# Mutating a nanobody against a PTS EIIB domain

The target was a PTS EIIB type-2 domain-containing protein from Bacilli. EIIB domains pass a phosphoryl group to incoming sugars in the bacterial phosphotransferase system.

Target sequence: MANNKKNILFVCATGIATSTVVAEKTMDFLHENGLDADYVQTNVASLPEYDKNDADLIVATTEVPYETGIPVIRALPLITGIGADKVLDDIKKEIEK

Starting nanobody, 118 residues: QVQLQESGGGLVQAGGSLRLSCTTSGFTGSINYISWFRQAPGEEREFVGRIVLNGGRTRYADSVKGRFTISRDNAKNTFYLQMNSLKTEDTAVYYCAAGLNGGPEPYWGQGTQVTVSS

Predicted starting complex, target first:
Amino acid sequence: MANNKKNILFVCATGIATSTVVAEKTMDFLHENGLDADYVQTNVASLPEYDKNDADLIVATTEVPYETGIPVIRALPLITGIGADKVLDDIKKEIEK
Amino acid sequence: QVQLQESGGGLVQAGGSLRLSCTTSGFTGSINYISWFRQAPGEEREFVGRIVLNGGRTRYADSVKGRFTISRDNAKNTFYLQMNSLKTEDTAVYYCAAGLNGGPEPYWGQGTQVTVSS
Repeated sequence: MANNKKNILFVCATGIATSTVVAEKTMDFLHENGLDADYVQTNVASLPEYDKNDADLIVATTEVPYETGIPVIRALPLITGIGADKVLDDIKKEIEK
Repeated sequence: QVQLQESGGGLVQAGGSLRLSCTTSGFTGSINYISWFRQAPGEEREFVGRIVLNGGRTRYADSVKGRFTISRDNAKNTFYLQMNSLKTEDTAVYYCAAGLNGGPEPYWGQGTQVTVSS
């Protein structure tokens, strides 16, 4: 069993437009820092189908109303620009664990 | 381009076993996960189980946990759903779905009918 890349769920309330922006910024930052991850995009309605066996981190632009067992980082600052550096650093720390 | 094809459905008596196959082809990107879902007439589609390919982590719905197992063929693009101790409540059309890395929408198969008689 090989040691594997972390798997990220990028989550928005409906549609995928904001999670796409967040995913692009996140993956660019990780690659700039010599890191990589697998990821998929999903929505809040699908979250009950996931738990800690499916992903290592949730990066969400909306409230996550379910306990999934997966760490959650709220990433609206990646869209607004205010506080984006801290959010990216927090994501990096989770991926490095 | 990406194709998923389920097979192995049929009629089985309660308490019996059945193995479904999901054959994948045409992938130009890497698969993140394979999921199985089922839908009985008049019901919403229900999650059955998932395997995340990188690392092989699996998860099952409580209703099938301990009875159903997802596996893959090491040499092939085929995934299996082994269904044991079948109940009439397991009667449904079973679908496999594949999520690609980086992709927002899974690809779905056409489904295979499983009918469990008492």

The site on the target included two strand segments, Asn7 to Leu9 and Asp38 to Gln41, and an acid-rich, mostly loop stretch from Glu49 to Asp56. Loop residues Lys5, Lys6, Ile16 and Ala37 completed it. The binder's CDR1 and CDR3 loops lay mainly against the strands, while CDR2 faced the acidic stretch.

All structures and changes in binding were computed, not measured. Each step was made on, and compared with, the incumbent, meaning the best design so far.

## Step 1: N54L

Swapped into the starting design, N54L was predicted to impair binding. The binder's Asn54, in CDR2, had hydrogen-bonded to target Asp38. Leucine is similar in size but has no polar side-chain atoms, so losing that bond may have been the cost. The variant could not be placed reliably on the target and was dropped.

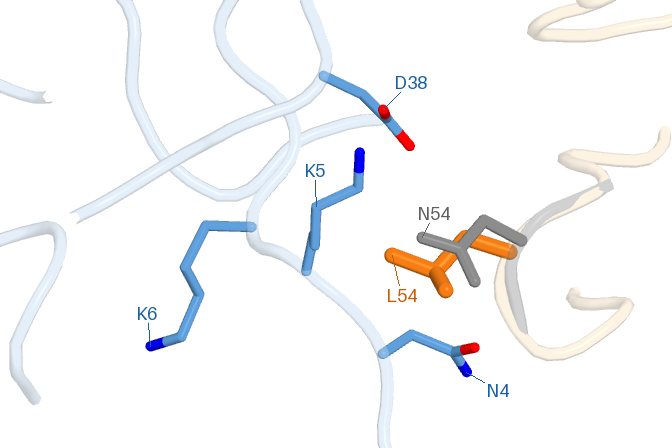
N54L laid onto the earlier pose, with the old side chain gray, the new one orange, and target Asn4, Lys5, Lys6 and Asp38 blue. In every panel, a dashed line is a polar contact in that particular model; some don't hold up in repeat predictions, and the text doesn't count them.

## Step 2: V52H

If tested, V52H was expected to come out behind the incumbent. Val52 in CDR2 had rested against target Asp54, whereas the histidine variant gave no dependable model of the complex. A larger, more polar ring may have fitted poorly where a compact side chain had been.

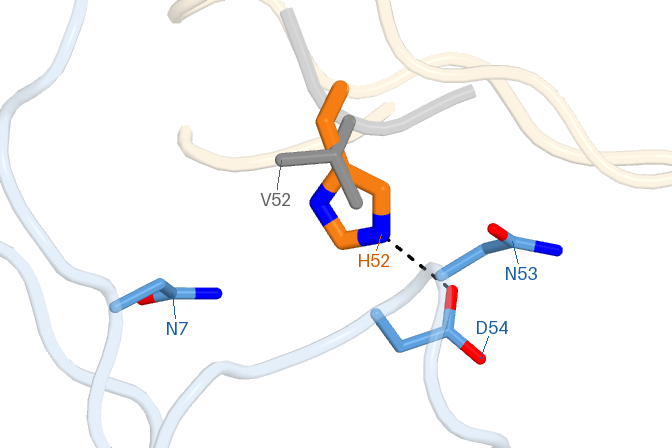
V52H beside target Asn7, Asn53 and Asp54.

## Step 3: N32K

N32K was likely detrimental to binding, according to the prediction. Asn32 in CDR1 had hydrogen-bonded to target Asn7 and touched target Val40. With lysine the binding geometry was uncertain, but a long, charged side chain plausibly suited this partly nonpolar strand surface badly.

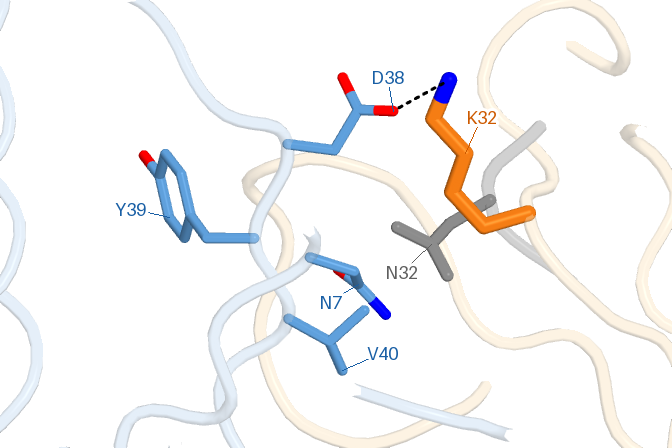
N32K with target Asn7, Asp38, Tyr39 and Val40.

## Step 4: L53A

Introducing L53A left predicted binding about the same. Neither leucine nor alanine at this CDR2 position kept a consistent contact with the target, which probably explained why trimming the side chain mattered so little. The starting design remained the incumbent.

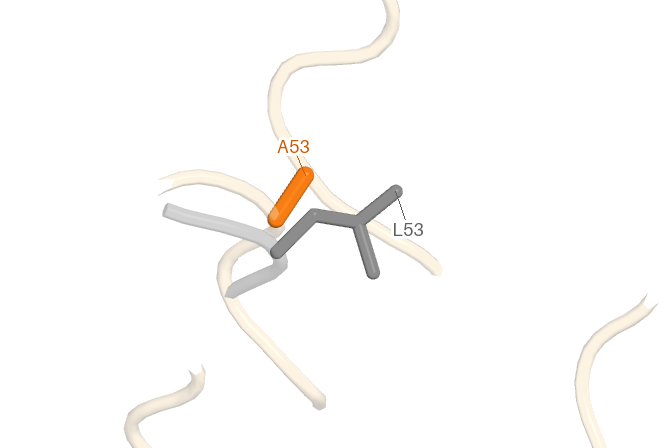
L53A, with no target residue near enough to be drawn.

## Step 5: N32Y

N32Y came out ahead of the incumbent in the prediction and was carried forward. Where the binder's asparagine had reached target Asn7 and Val40, tyrosine lay across Asn7, Asp38, Tyr39 and Val40 and hydrogen-bonded to the backbone of target Asp54. Covering both strands with a broad ring probably supplied the gain.

Nearby, binder Asn54 exchanged its hydrogen bond to target Asp38 for bonds and packing with Asn7, and binder Arg50 lost its salt bridge to target Glu49.

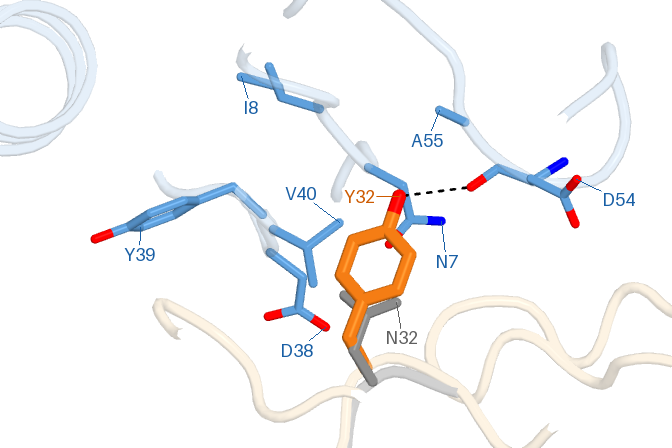
N32Y among target Asn7, Asp38, Tyr39, Val40 and Asp54.

## Step 6: T58Q and G99M

Together, T58Q and G99M were predicted to be highly beneficial for binding, and both entered the incumbent. Gly99 in CDR3 had made no lasting contact, but methionine reached target Val40. Position 58 in CDR2 only grazed target Asn53, as either threonine or glutamine.

The new hydrophobic contact was the more plausible cause, although neither mutation was tried alone. The gain came despite the loss of a backbone hydrogen bond between binder Gly103 and target Gln41.

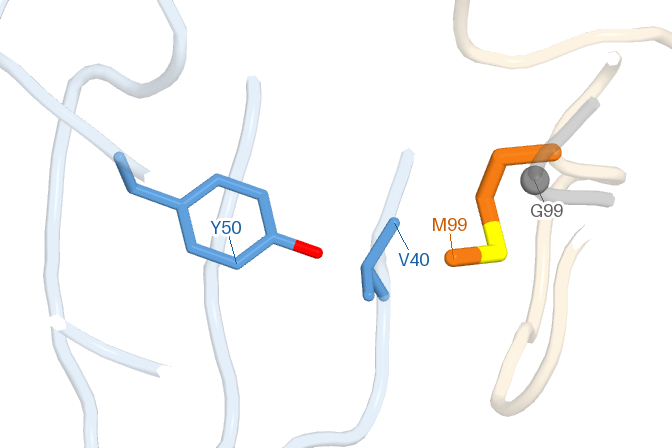
G99M with target Val40 and Tyr50.

## Step 7: V52Q and N54W

Swapped into the incumbent, V52Q and N54W severely impaired modelled binding. Binder Val52 had touched target Asp54, while binder Asn54 had hydrogen-bonded to target Asn7 and the backbone of Lys5. No trustworthy arrangement emerged for the variant. Two larger side chains may have crowded this part of CDR2, but their effects could not be separated.

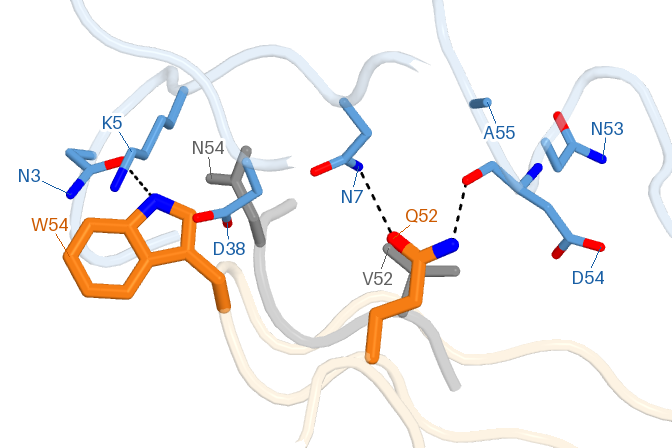
V52Q and N54W near target Lys5, Asn7, Asp38, Asn53 and Asp54.

## Step 8: Y33W

In a test, Y33W was expected to finish level with the incumbent. Tyrosine and tryptophan at this CDR1 position both merely brushed target Tyr50. The larger ring apparently found no additional surface to cover, and the binder kept Tyr33.

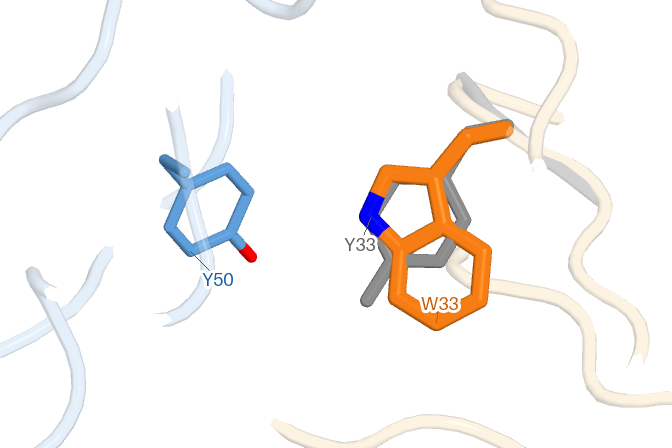
Y33W beside target Tyr50.

## Step 9: R59N

R59N was computed to be strongly detrimental to binding. Arg59 in CDR2 had formed salt bridges with target Asp51 and Asp54 and a hydrogen bond to the backbone of Glu49. Asparagine managed only a hydrogen bond to target Asp54. The binder also shifted, and its Pro104 lost contact with target Gln41. A short, neutral amide seemingly could not replace the reach and charge of arginine at this acidic loop.

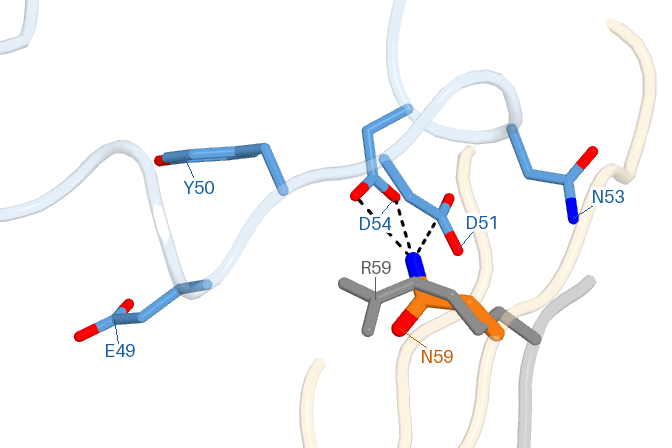
R59N facing target Glu49, Tyr50, Asp51, Asn53 and Asp54.

## Step 10: R57Q

Placing R57Q in the incumbent weakened predicted binding. Glutamine preserved this CDR2 residue's packing against target Asn53, but lost the salt bridge to Asp56 and the hydrogen bond to the backbone of Lys52. This suggested that the arginine's charged tip contributed something that packing alone could not.

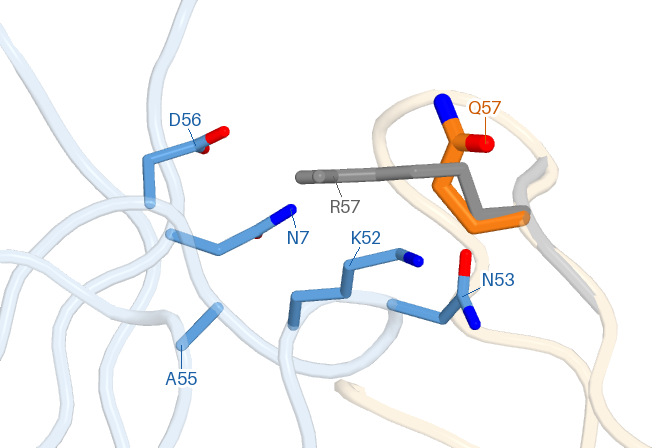
R57Q near target Lys52, Asn53, Ala55 and Asp56.

## Step 11: N54D

N54D was expected to fall far behind the incumbent. The binder's Asn54 had hydrogen-bonded to target Asn7 and the Lys5 backbone, and the variant had no reliable placement. Aspartate has nearly the shape of asparagine, but its side chain cannot donate hydrogen bonds and would have brought negative charge near target Asp38. Together with N54L, this pointed to a need for the amide itself.

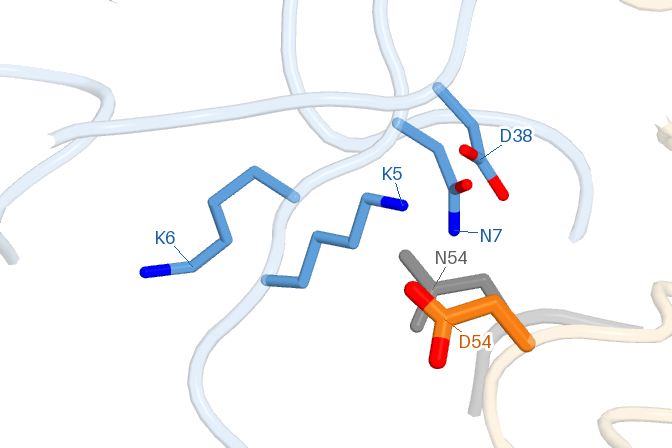
N54D overlaid on the earlier pose, with target Lys5, Lys6, Asn7 and Asp38.

## Step 12: N101D

N101D was likewise predicted to be very harmful to binding. Asn101 in CDR3 had hydrogen-bonded to target Asp38 and the backbone of Tyr39. The variant's contacts could not be established, but putting a carboxylate beside target Asp38 would plausibly have replaced a hydrogen bond with repulsion.

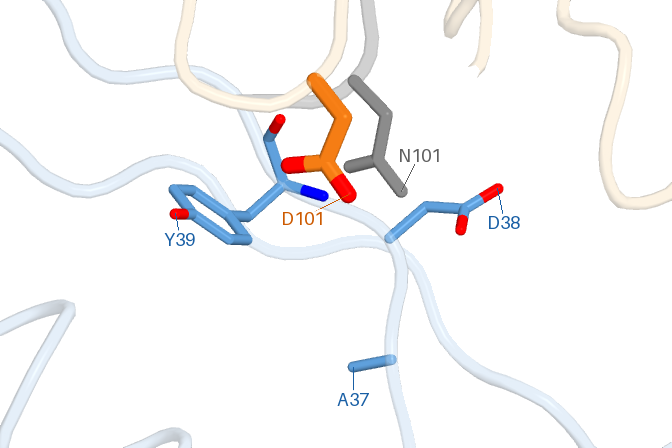
N101D superimposed on the earlier pose, with target Ala37, Asp38 and Tyr39.

## Step 13: P104S

Swapped into the incumbent, P104S boosted predicted binding and was kept. Serine at this CDR3 position touched target Ile16 and Gln41, just as proline had. The difference appeared next door, where binder Gly103 regained its backbone hydrogen bond with target Gln41. Proline restricts backbone geometry, so removing it may have let the loop settle against the strand.

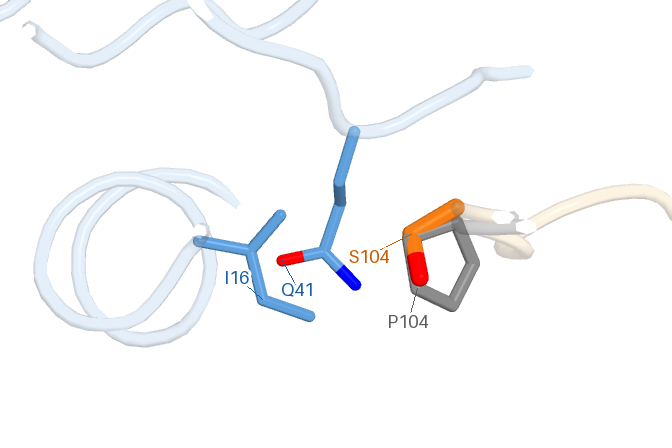
P104S with target Ile16 and Gln41.

## Step 14: G102F and G103I

If tested together, G102F and G103I were expected to trail the incumbent by a wide margin. These CDR3 glycines had paired backbone to backbone with target Tyr39 and Gln41, respectively. The variant yielded no convincing complex. Bulky side chains may have blocked that close approach or disfavored the loop's shape, although either mutation could have been responsible.

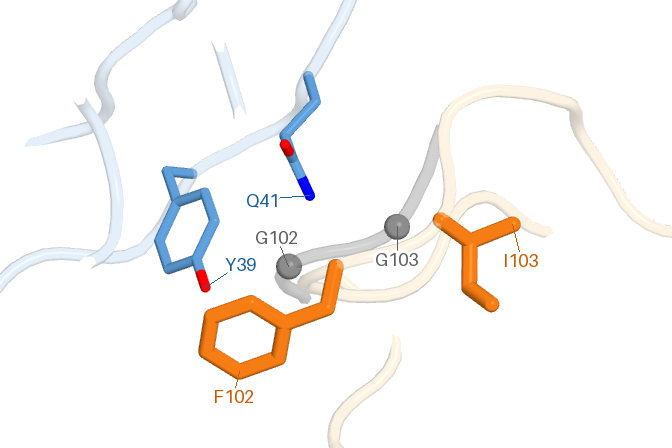
G102F and G103I laid onto the earlier pose, with target Tyr39 and Gln41.

## Step 15: Y32F

Y32F was likely neutral for binding, as modelled. Phenylalanine retained the packing across target Asn7, Asp38, Tyr39 and Val40 while giving up the hydrogen bond to the Asp54 backbone. Since the two side chains differ only by a hydroxyl, the ring appeared to account for most of the earlier benefit. Tyr32 stayed in the incumbent.

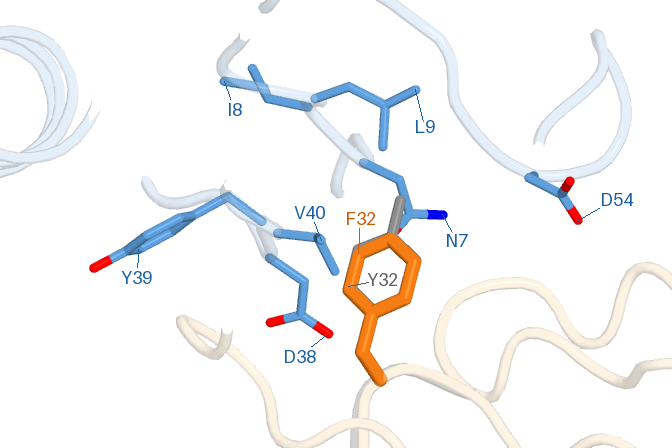
Y32F among target Asn7, Asp38, Tyr39, Val40 and Asp54.

## Step 16: G55R and N101R

Adding G55R and N101R sharply reduced predicted binding. In CDR2, where glycine had made no stable contact, Arg55 touched target Asn4 and Lys6 and formed a salt bridge with Asp56, but sat near the positive charge of Lys6. In CDR3, Arg101 replaced the asparagine's contacts with salt bridges to target Asp36 and Asp38 and a bond to the Ala37 backbone, while approaching Lys5.

Binder Asn54 also gained a bond to target Asp38 but lost part of its hold on Lys5 and Asn7. That disruption and the like charges may have outweighed the new salt bridges, though neither mutation was isolated.

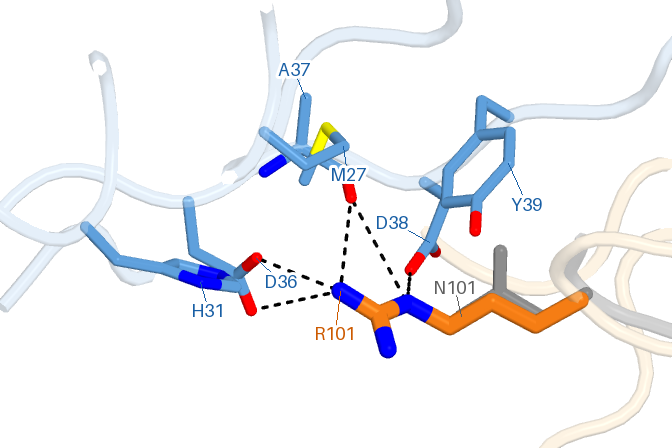
N101R near target Asp36, Ala37, Asp38 and Tyr39.

## Step 17: R50P

R50P finished far behind the incumbent in the prediction. Arg50 in CDR2 had made a salt bridge with target Asp54 and a hydrogen bond to the Glu49 backbone. How the variant would sit remained unclear. Proline offers neither interaction and can distort a strand, so the penalty could have reflected lost contacts, altered binder structure, or both.

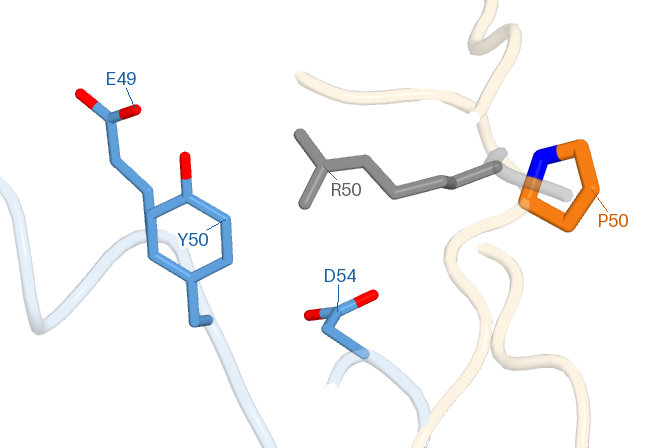
R50P overlaid on the earlier pose, with target Glu49, Tyr50 and Asp54.

## Step 18: S104R

S104R was predicted to be roughly neutral for binding. Arginine maintained the serine's contacts with target Ile16 and Gln41 and added a hydrogen bond to Thr20. The cost of ordering a long, flexible side chain may have offset that bond. The incumbent kept Ser104.

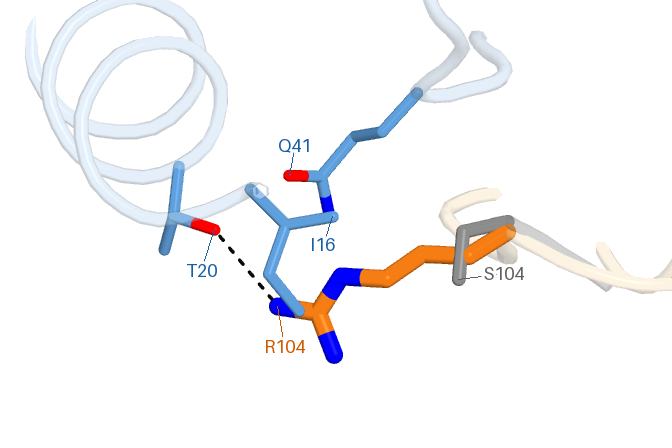
S104R with target Ile16, Thr20 and Gln41.

## Step 19: Y32M and S104Y

Swapped in together, Y32M and S104Y greatly impaired computed binding. Binder Met32 touched the same strand residues as tyrosine but lacked its bond to the target Asp54 backbone, and binder Tyr104 still met target Ile16 and Gln41. Elsewhere, binder Tyr33 gained contacts with target Val40 and Asp54, while binder Asn54 lost its bonds and packing with target Asn7.

The missing hydroxyl at position 32 was an unlikely cause, since phenylalanine had been tolerated. Loss of the ring or of the Asn7 contacts was more plausible, but a contribution from S104Y could not be excluded.

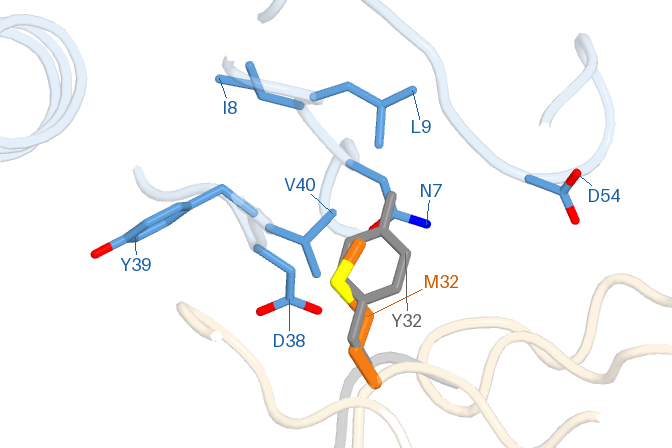
Y32M among target Asn7, Asp38, Tyr39, Val40 and Asp54.

## The design with N32Y, T58Q, G99M and P104S

The best design overall was the incumbent from step 13, carrying N32Y, T58Q, G99M and P104S. It was predicted to bind far better than the start, and its interface was modelled with confidence.

Final sequence: QVQLQESGGGLVQAGGSLRLSCTTSGFTGSIYYISWFRQAPGEEREFVGRIVLNGGRQRYADSVKGRFTISRDNAKNTFYLQMNSLKTEDTAVYYCAAMLNGGSEPYWGQGTQVTVSS

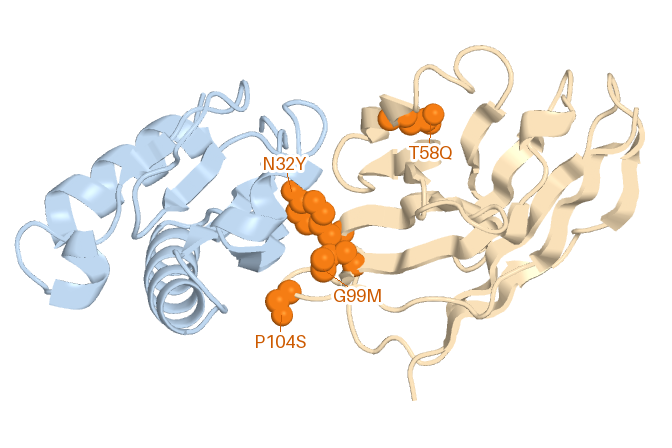
The whole final complex, with the target pale blue, the binder pale orange and the side chains that differ from the start as orange spheres.

## What the predictions favored

At the target's acidic stretch, the predictions favored arginines at binder positions 50, 57 and 59, which combined salt bridges with hydrogen bonds to the target backbone. Over the strands they favored an aromatic ring at position 32, either tyrosine or phenylalanine. Binder Met99 against target Val40 also appeared useful, although it was only assessed together with Gln58.

The binder's Asn54 and Asn101 supplied neutral amides for target Asn7 and Asp38, and compact valine was preferred at position 52. Glycines at 102 and 103 paired with the target's strand backbone, with serine or arginine favored over proline at 104. Binder positions 33 and 53 tolerated the one substitution tried at each.

The changes to avoid were removal of those arginines, aspartate at 54 or 101, leucine at 54, lysine at 32, and added bulk at 52 or across the glycine pair. The combinations Y32M with S104Y and G55R with N101R also fared poorly. Positive charge appeared useful where it faced the acidic loop, but doubtful where it also approached target Lys5 and Lys6.